# Substitutions in a nanobody against a DUF3055 protein

The target is a DUF3055 domain-containing protein from Paenibacillaceae.

Target sequence: MFEHLYDEAEQANVNFIGCISERARYDFSIIYSKHFFGKPLVVCMQTGRSGVVGVEDLDNVDYIQNMFHITDSKIGEDLAALLKLRISGVGMTDQY

Starting nanobody, numbered sequentially along the chain: DVQLVESGGGLVQPGGSLRLSCAASGFTSSIKVMGWFRQAPGKEREFIGAIFLITSFPYYAVSEKGRFTISRDNSKNTLYLQMNSLRPEDTAVYYCAARGSEDGLIDPEDYDYWGQGTLVTVSS

A model of the two together, with the target as the first chain:
């Protein structure tokens, strides 16, 4: 039997981004919540794989590839760059 | 091994609808993605869309304008393509394909298994 340690609700911004190239298609949800302490949760909608990702994490393409099981390094580089532009454009956390 | 068998092709008039089926059999536990391609006469195979089996999340080619819907029946290892508002330019052989990798690849060369194809003819 489980008991609550907390039980909270919030309204959060969720961005959806569809990414396509000549070789691949990916769809992500980017969820901004107080529970992630200034970094959004990024969810691959195809696989359900997810991770809390800050802008600095996107400089490490291997990290992104491992998180989302992306085997092609070119695809990994392109996705990391695209996500970095999207996440950088959010600005300061106090704006959300 | 994995076998894919398409069915449901045929002759249909413009504006009509058709539902294609793809039955998967054999060693299907290795499959992560199933998809639909088509090949019109004199053209290369064209990606229509695919579905990730673990999430059942469908995704479609950019050129797809919402006339086609991909779905599956988990209990029967069957993939469907619902085609509505059919036009003569939709005339093609439609192929079911599958692959074992989880990435979002859309190129025909990245699919491991293929069906024989089913012909769809849209004509007045």

Nothing here comes from measurement: every structure and outcome is a computed prediction.

## Trial 1

D103->E lengthens an acidic side chain in the binder's CDR3, and L105->I moves a hydrophobic branch nearer the backbone. The starting design has no reliably modelled pose, so its contacts are unknown. The variant's predicted affinity is lower than that of the start, which remains the baseline. No clear pose emerges to explain why.

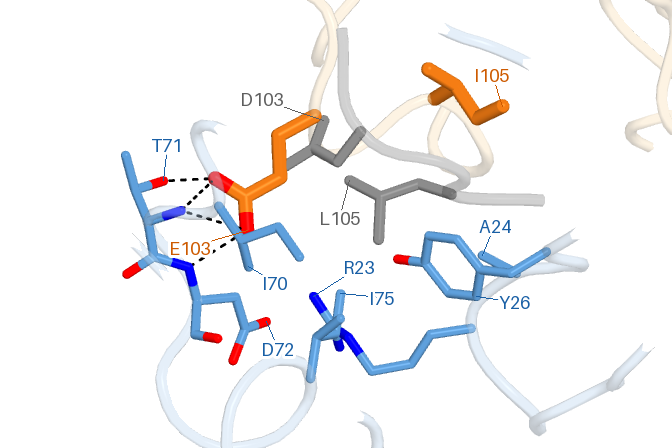
D103->E and L105->I near target R23, Y26 and T71, with old side chains gray, new ones orange and target residues blue. Throughout, dashed lines are the polar contacts of just the one model drawn; the text follows the consensus of the predictions, so the two can differ.

## Trial 2

Y59->A removes a CDR2 ring and D103->N neutralizes a CDR3 charge, neither with known partners. If the binder takes on both, its engagement is expected to be impaired. Its placement stays uncertain, leaving the cause open.

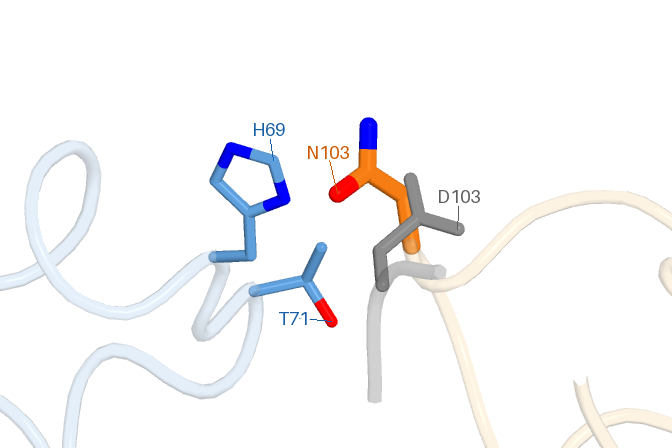
D103->N near target H69 and T71, with the old binder laid onto the new pose.

## Trial 3

F52->N in CDR2 and L105->E in CDR3 put polar groups in place of hydrophobic ones whose contacts are unknown. Computed affinity stays about level with the baseline. The variant also lacks a convincing pose and is not kept.

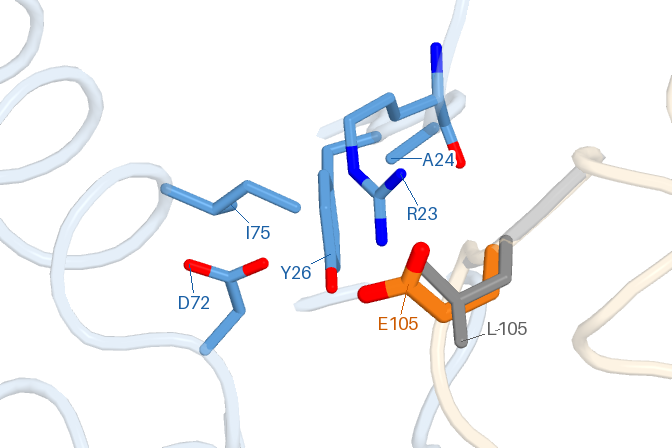
L105->E near target R23, Y26, D72 and I75.

## Trial 4

L105->E now accompanies F57->M, which trades a CDR2 ring for a flexible chain. Neither old residue has assignable contacts. Predicted affinity seems much the same as the baseline's. Docking remains unresolved, and neither substitution carries forward.

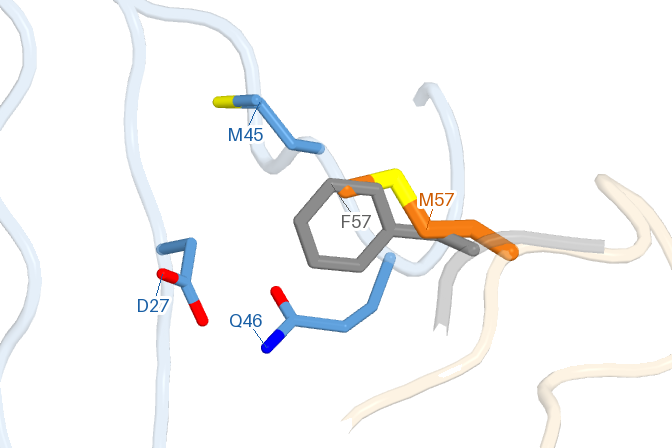
F57->M beside target D27, M45 and Q46.

## Trial 5

Y59->Q removes an aromatic side chain from CDR2, while E102->W adds one to CDR3. What the originals touch is unknown. With this pair, engagement is predicted to suffer, and the baseline stands. There is no dependable structure to suggest a reason.

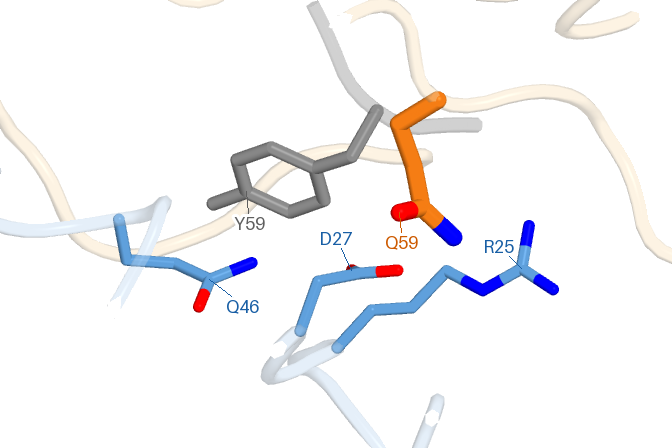
Y59->Q near target R25, D27 and Q46.

## Trial 6

T55->Q lengthens one CDR2 side chain and F57->V shortens another, both without established partners. Modelled affinity sinks below the baseline, so the pair is dropped. The binding geometry is too uncertain to explain the loss.

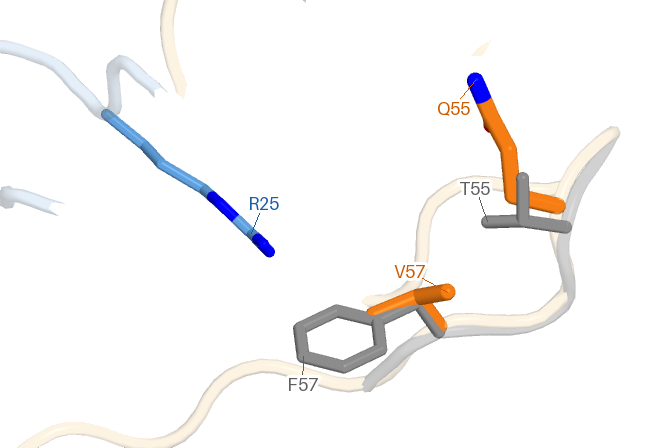
T55->Q and F57->V near target R25, with the old binder laid onto the new pose.

## Trial 7

F57->Y adds a hydroxyl in CDR2, and D107->T removes a charge in CDR3. The old residues' contacts are undefined. Predicted affinity is higher, and this variant becomes the baseline.

A credible pose now appears. Binder Y57 hydrogen-bonds to target D27 and rests against target M45 and Q46, while binder T107 lies against target R23. The hydroxyl may help anchor the loop through a bond phenylalanine cannot make, though neither substitution is tested alone.

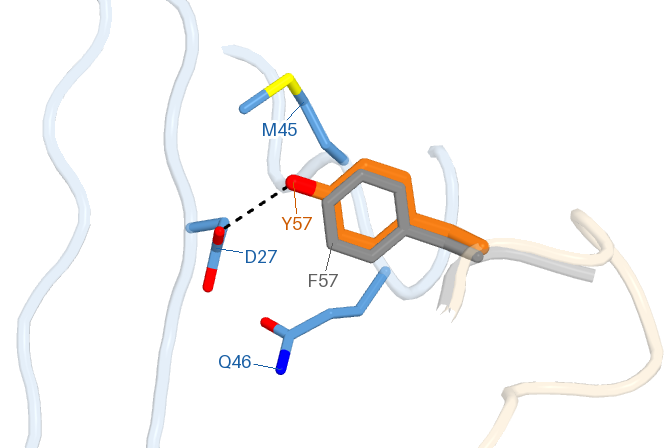
F57->Y beside target D27, M45 and Q46.

## Trial 8

The substitutions are T55->Y, D103->L and I106->S. Binder T55 hydrogen-bonds to the target's Q46 backbone, and binder D103 to target T71. Binder I106 nestles against target I20, R23 and A24, pairing backbones with R23.

With all three, engagement is expected to be severely impaired, and the baseline stays. The pose is no longer reliable. Serine may be too small and polar for the isoleucine's site, but the other changes also remove hydrogen-bonding side chains.

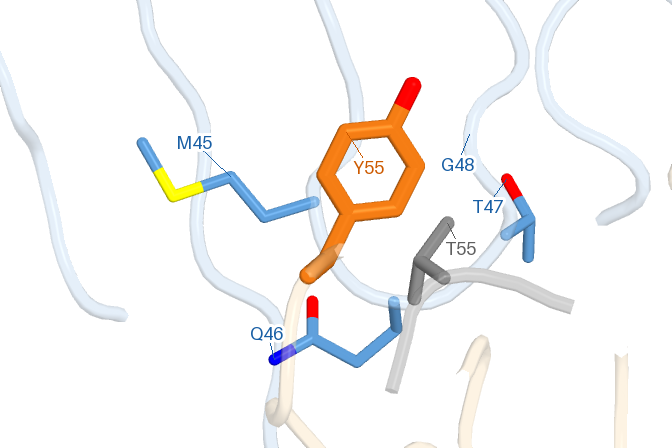
T55->Y beside target M45, Q46, T47 and G48.

## Trial 9

D103->Q and G104->D shift a negative charge along CDR3. Binder D103 hydrogen-bonds to target T71, and the backbone of binder G104 to target R25 and Y26. Computed affinity falls below the baseline, and the pair is discarded. The variant cannot be placed with confidence, perhaps because a carboxylate is costly where the two backbones meet.

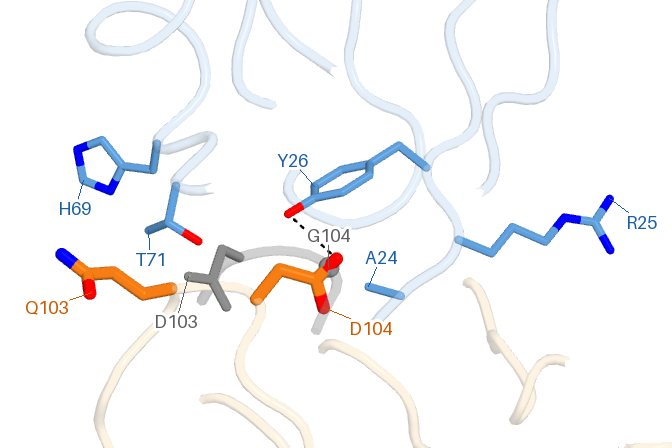
G104->D and D103->Q near target R25, Y26 and T71.

## Trial 10

I31->L changes a CDR1 residue with no consistent target contact, and F52->N replaces a CDR2 ring lying against target Q46 and T47. Predicted affinity is far higher than the baseline's, and both carry forward.

Binder N52 hydrogen-bonds to the target's Q46 backbone, while binder T55 loses its bond there. Binder E102 replaces binder I54 against target T47. Since binder L31 makes no lasting contact, N52 is the likelier contributor, though it is not isolated. F52->N brings no gain in trial 3, so any benefit may depend on the surrounding sequence.

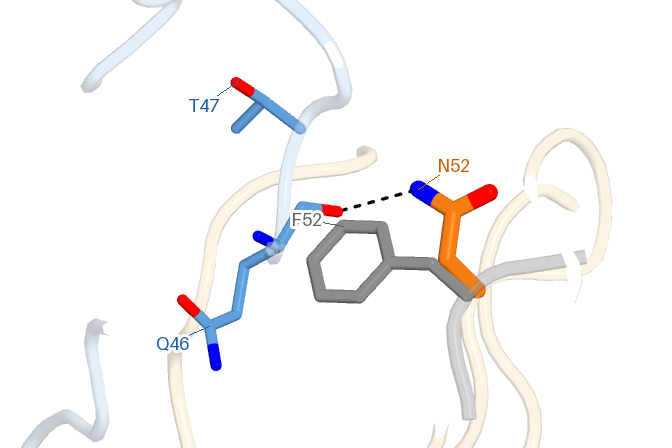
F52->N beside target Q46 and T47.

## Trial 11

E102->D shortens one CDR3 acid and D110->E lengthens another. Binder E102 touches target T47, forms a salt bridge with R49 and hydrogen-bonds to H69. Binder D110 forms a salt bridge with target R23.

If the binder takes on both, engagement is predicted to weaken, so the baseline holds. Binder D102 only grazes target Q46 and T47, and binder E110 finds no steady partner. Losing both salt bridges plausibly explains the decline: keeping a charge does not preserve its geometry.

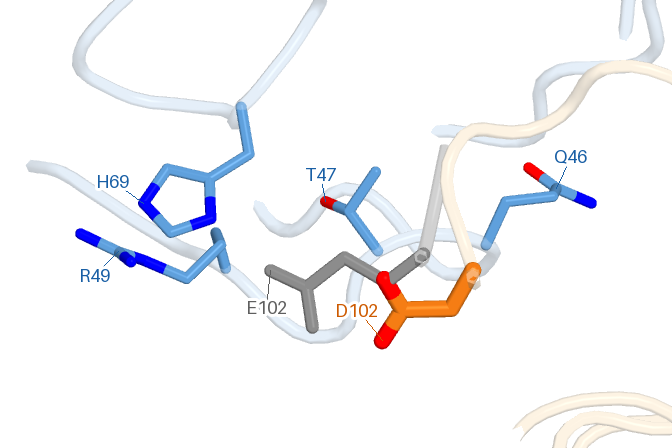
E102->D near target Q46, T47, R49 and H69.

## Trial 12

G104->Y, I106->D and T107->D all alter CDR3. Binder G104 and I106 pair backbones with target R25 and R23 respectively. I106 also contacts target I20, E22 and A24, and binder T107 touches target R23.

Modelled affinity drops far below the baseline, and none is kept. No trustworthy pose remains. Aspartate probably suits the partly hydrophobic site beside target E22 poorly, and tyrosine may crowd the paired backbones.

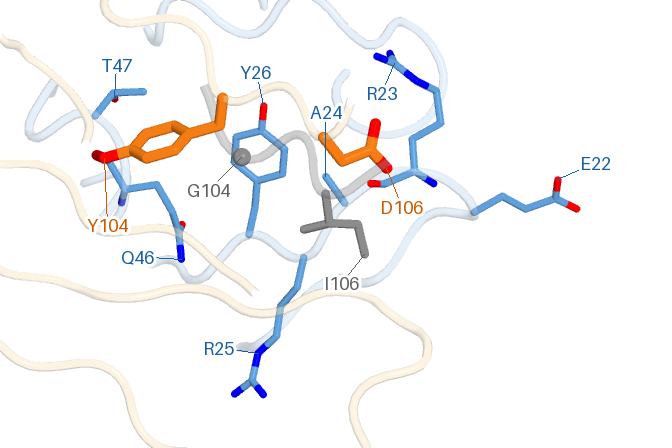
G104->Y and I106->D near target E22, R23, R25 and Y26.

## Trial 13

G104->N and L105->Y enlarge adjacent CDR3 residues. Binder G104 bonds through its backbone to target R25 and Y26, and binder L105 leans on target R23. Predicted affinity is higher, making this the new baseline.

Binder N104 keeps the backbone pairing, adds hydrogen bonds to target Q46 and the R25 backbone, and touches target Y26. Binder Y105 spans target R23 and I75 and hydrogen-bonds to target T71. Together these additions seem to outweigh the loss of binder Y57's bond to target D27.

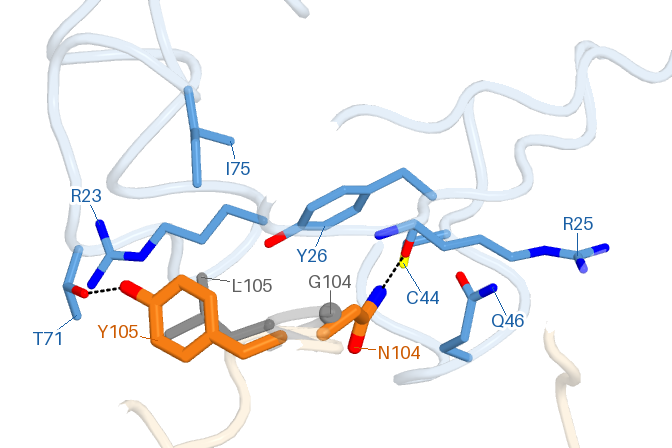
G104->N and L105->Y among target R23, R25, Q46, T71 and I75.

## Trial 14

N104->I replaces the binder amide bonded to target R25 and Q46, and Y105->Q replaces the phenol reaching target R23, T71 and I75. With these, engagement is expected to be greatly impaired, and the baseline is retained.

Binder I104 preserves backbone pairing and packing, but its side chain cannot hydrogen-bond. Binder Q105 bonds to target R23 and loses T71 and I75. Backbone pairing apparently cannot compensate for the missing side-chain interactions.

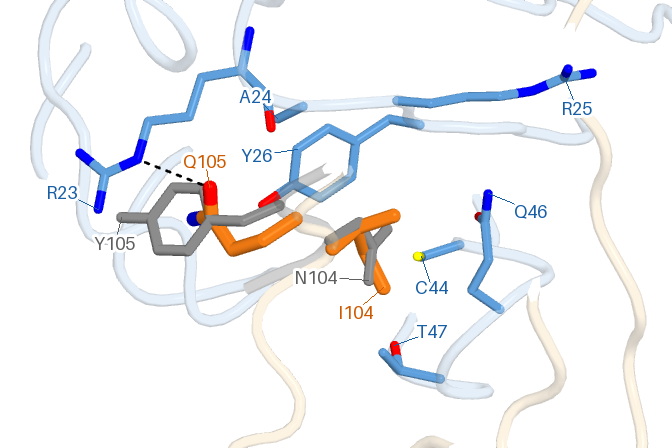
N104->I and Y105->Q near target R23, R25, Y26 and Q46.

## Trial 15

Y59->L removes a binder ring resting on target R25 and Q46. I106->N makes polar the binder residue that covers target I20, E22, R23 and A24. Computed affinity sinks far below the baseline, and both are dropped.

The pose becomes uncertain. Every polar replacement of binder I106 accompanies a large predicted loss, suggesting a need for hydrophobic packing, although each comes with other substitutions.

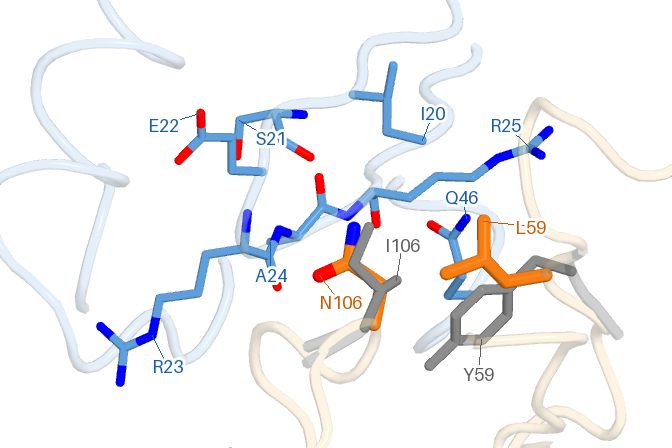
I106->N and Y59->L near target I20, R23, R25 and Q46, with the variant laid onto the earlier design's pose.

## Trial 16

R99->K, G100->K and E102->D alter CDR3. Binder R99 and G100 have no persistent target contacts, while binder E102 pairs with target R49 and hydrogen-bonds to H69. Predicted affinity exceeds the baseline's, and all three carry forward.

Neither lysine steadily touches the target. Binder D102 keeps the salt bridge, adds a bond from its backbone to target R49 and touches target T47, while binder D103 lets go of target T71. E102->D loses that salt bridge in trial 11, so its fit seems to depend on context, possibly a loop shape influenced by the lysines.

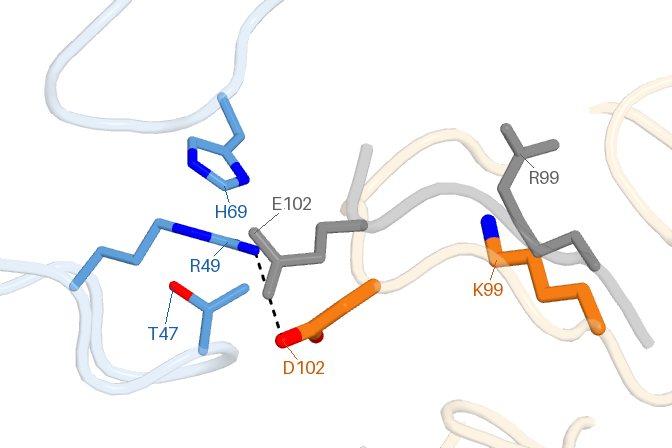
E102->D and R99->K with target T47, R49 and H69.

## Trial 17

N52->F and N104->G restore two starting residues. Binder N52 hydrogen-bonds to the target's Q46 backbone, and binder N104 to target Q46 and R25. With both reversions, engagement is predicted to be much weaker, so the baseline stands.

Binder F52 lies against target Q46 and T47, and binder G104 still pairs with target R25, but the amide hydrogen bonds are gone. Their loss probably matters, though the two positions' shares cannot be separated.

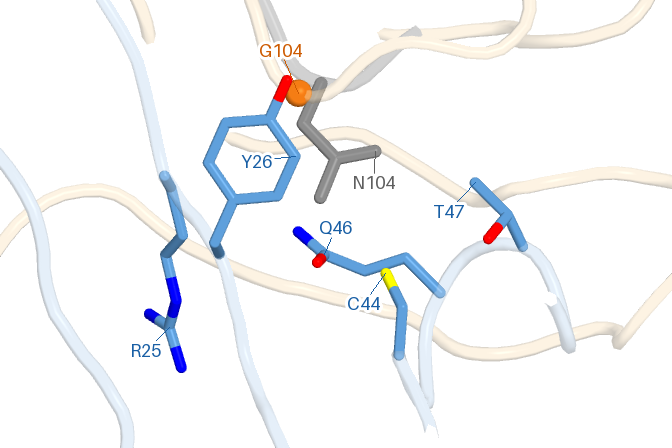
N104->G near target R25, Y26 and Q46.

## What the predictions favor

The best design comes from trial 16 and is predicted to bind far better than the start, with a confidently modelled interface. It carries I31->L, F52->N, F57->Y, R99->K, G100->K, E102->D, G104->N, L105->Y and D107->T.

Final sequence: DVQLVESGGGLVQPGGSLRLSCAASGFTSSLKVMGWFRQAPGKEREFIGAINLITSYPYYAVSEKGRFTISRDNSKNTLYLQMNSLRPEDTAVYYCAAKKSDDNYITPEDYDYWGQGTLVTVSS

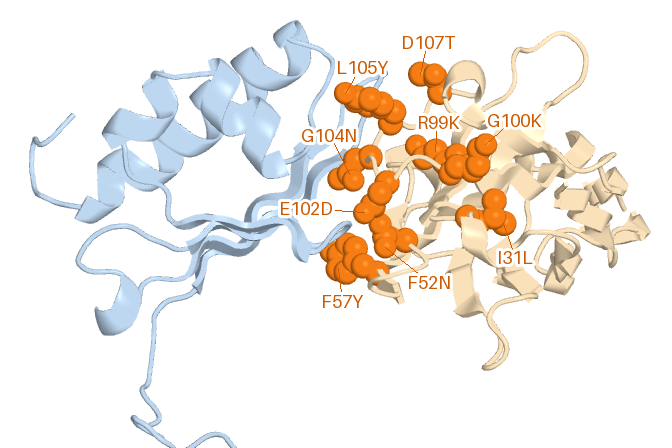
The final complex, with the target pale blue, the binder pale orange and side chains that differ from the start as orange spheres.

The predictions favor a CDR3 whose backbone pairs with target R25 and R23 through binder positions 104 and 106. They prefer a small neutral amide at 104, a tyrosine at 105 reaching target T71 and I75, and hydrophobic isoleucine at 106 against target I20 and A24. Well-placed acids at binder 102 and 110 meet target R49 and R23 respectively, with binder T107 also against R23.

In CDR2, they favor surrounding target Q46 with small hydrogen-bonding residues, binder N52 and T55, and aromatic ones, binder Y57 and Y59, with Y57 also bonding to target D27.

Because substitutions come in groups, these preferences are inferences. On that evidence, the binder changes to avoid are polar residues at 106, acidic or bulky hydrophobic ones at 104, removal of both amides at 52 and 104, and changes in acid length that break the salt bridges.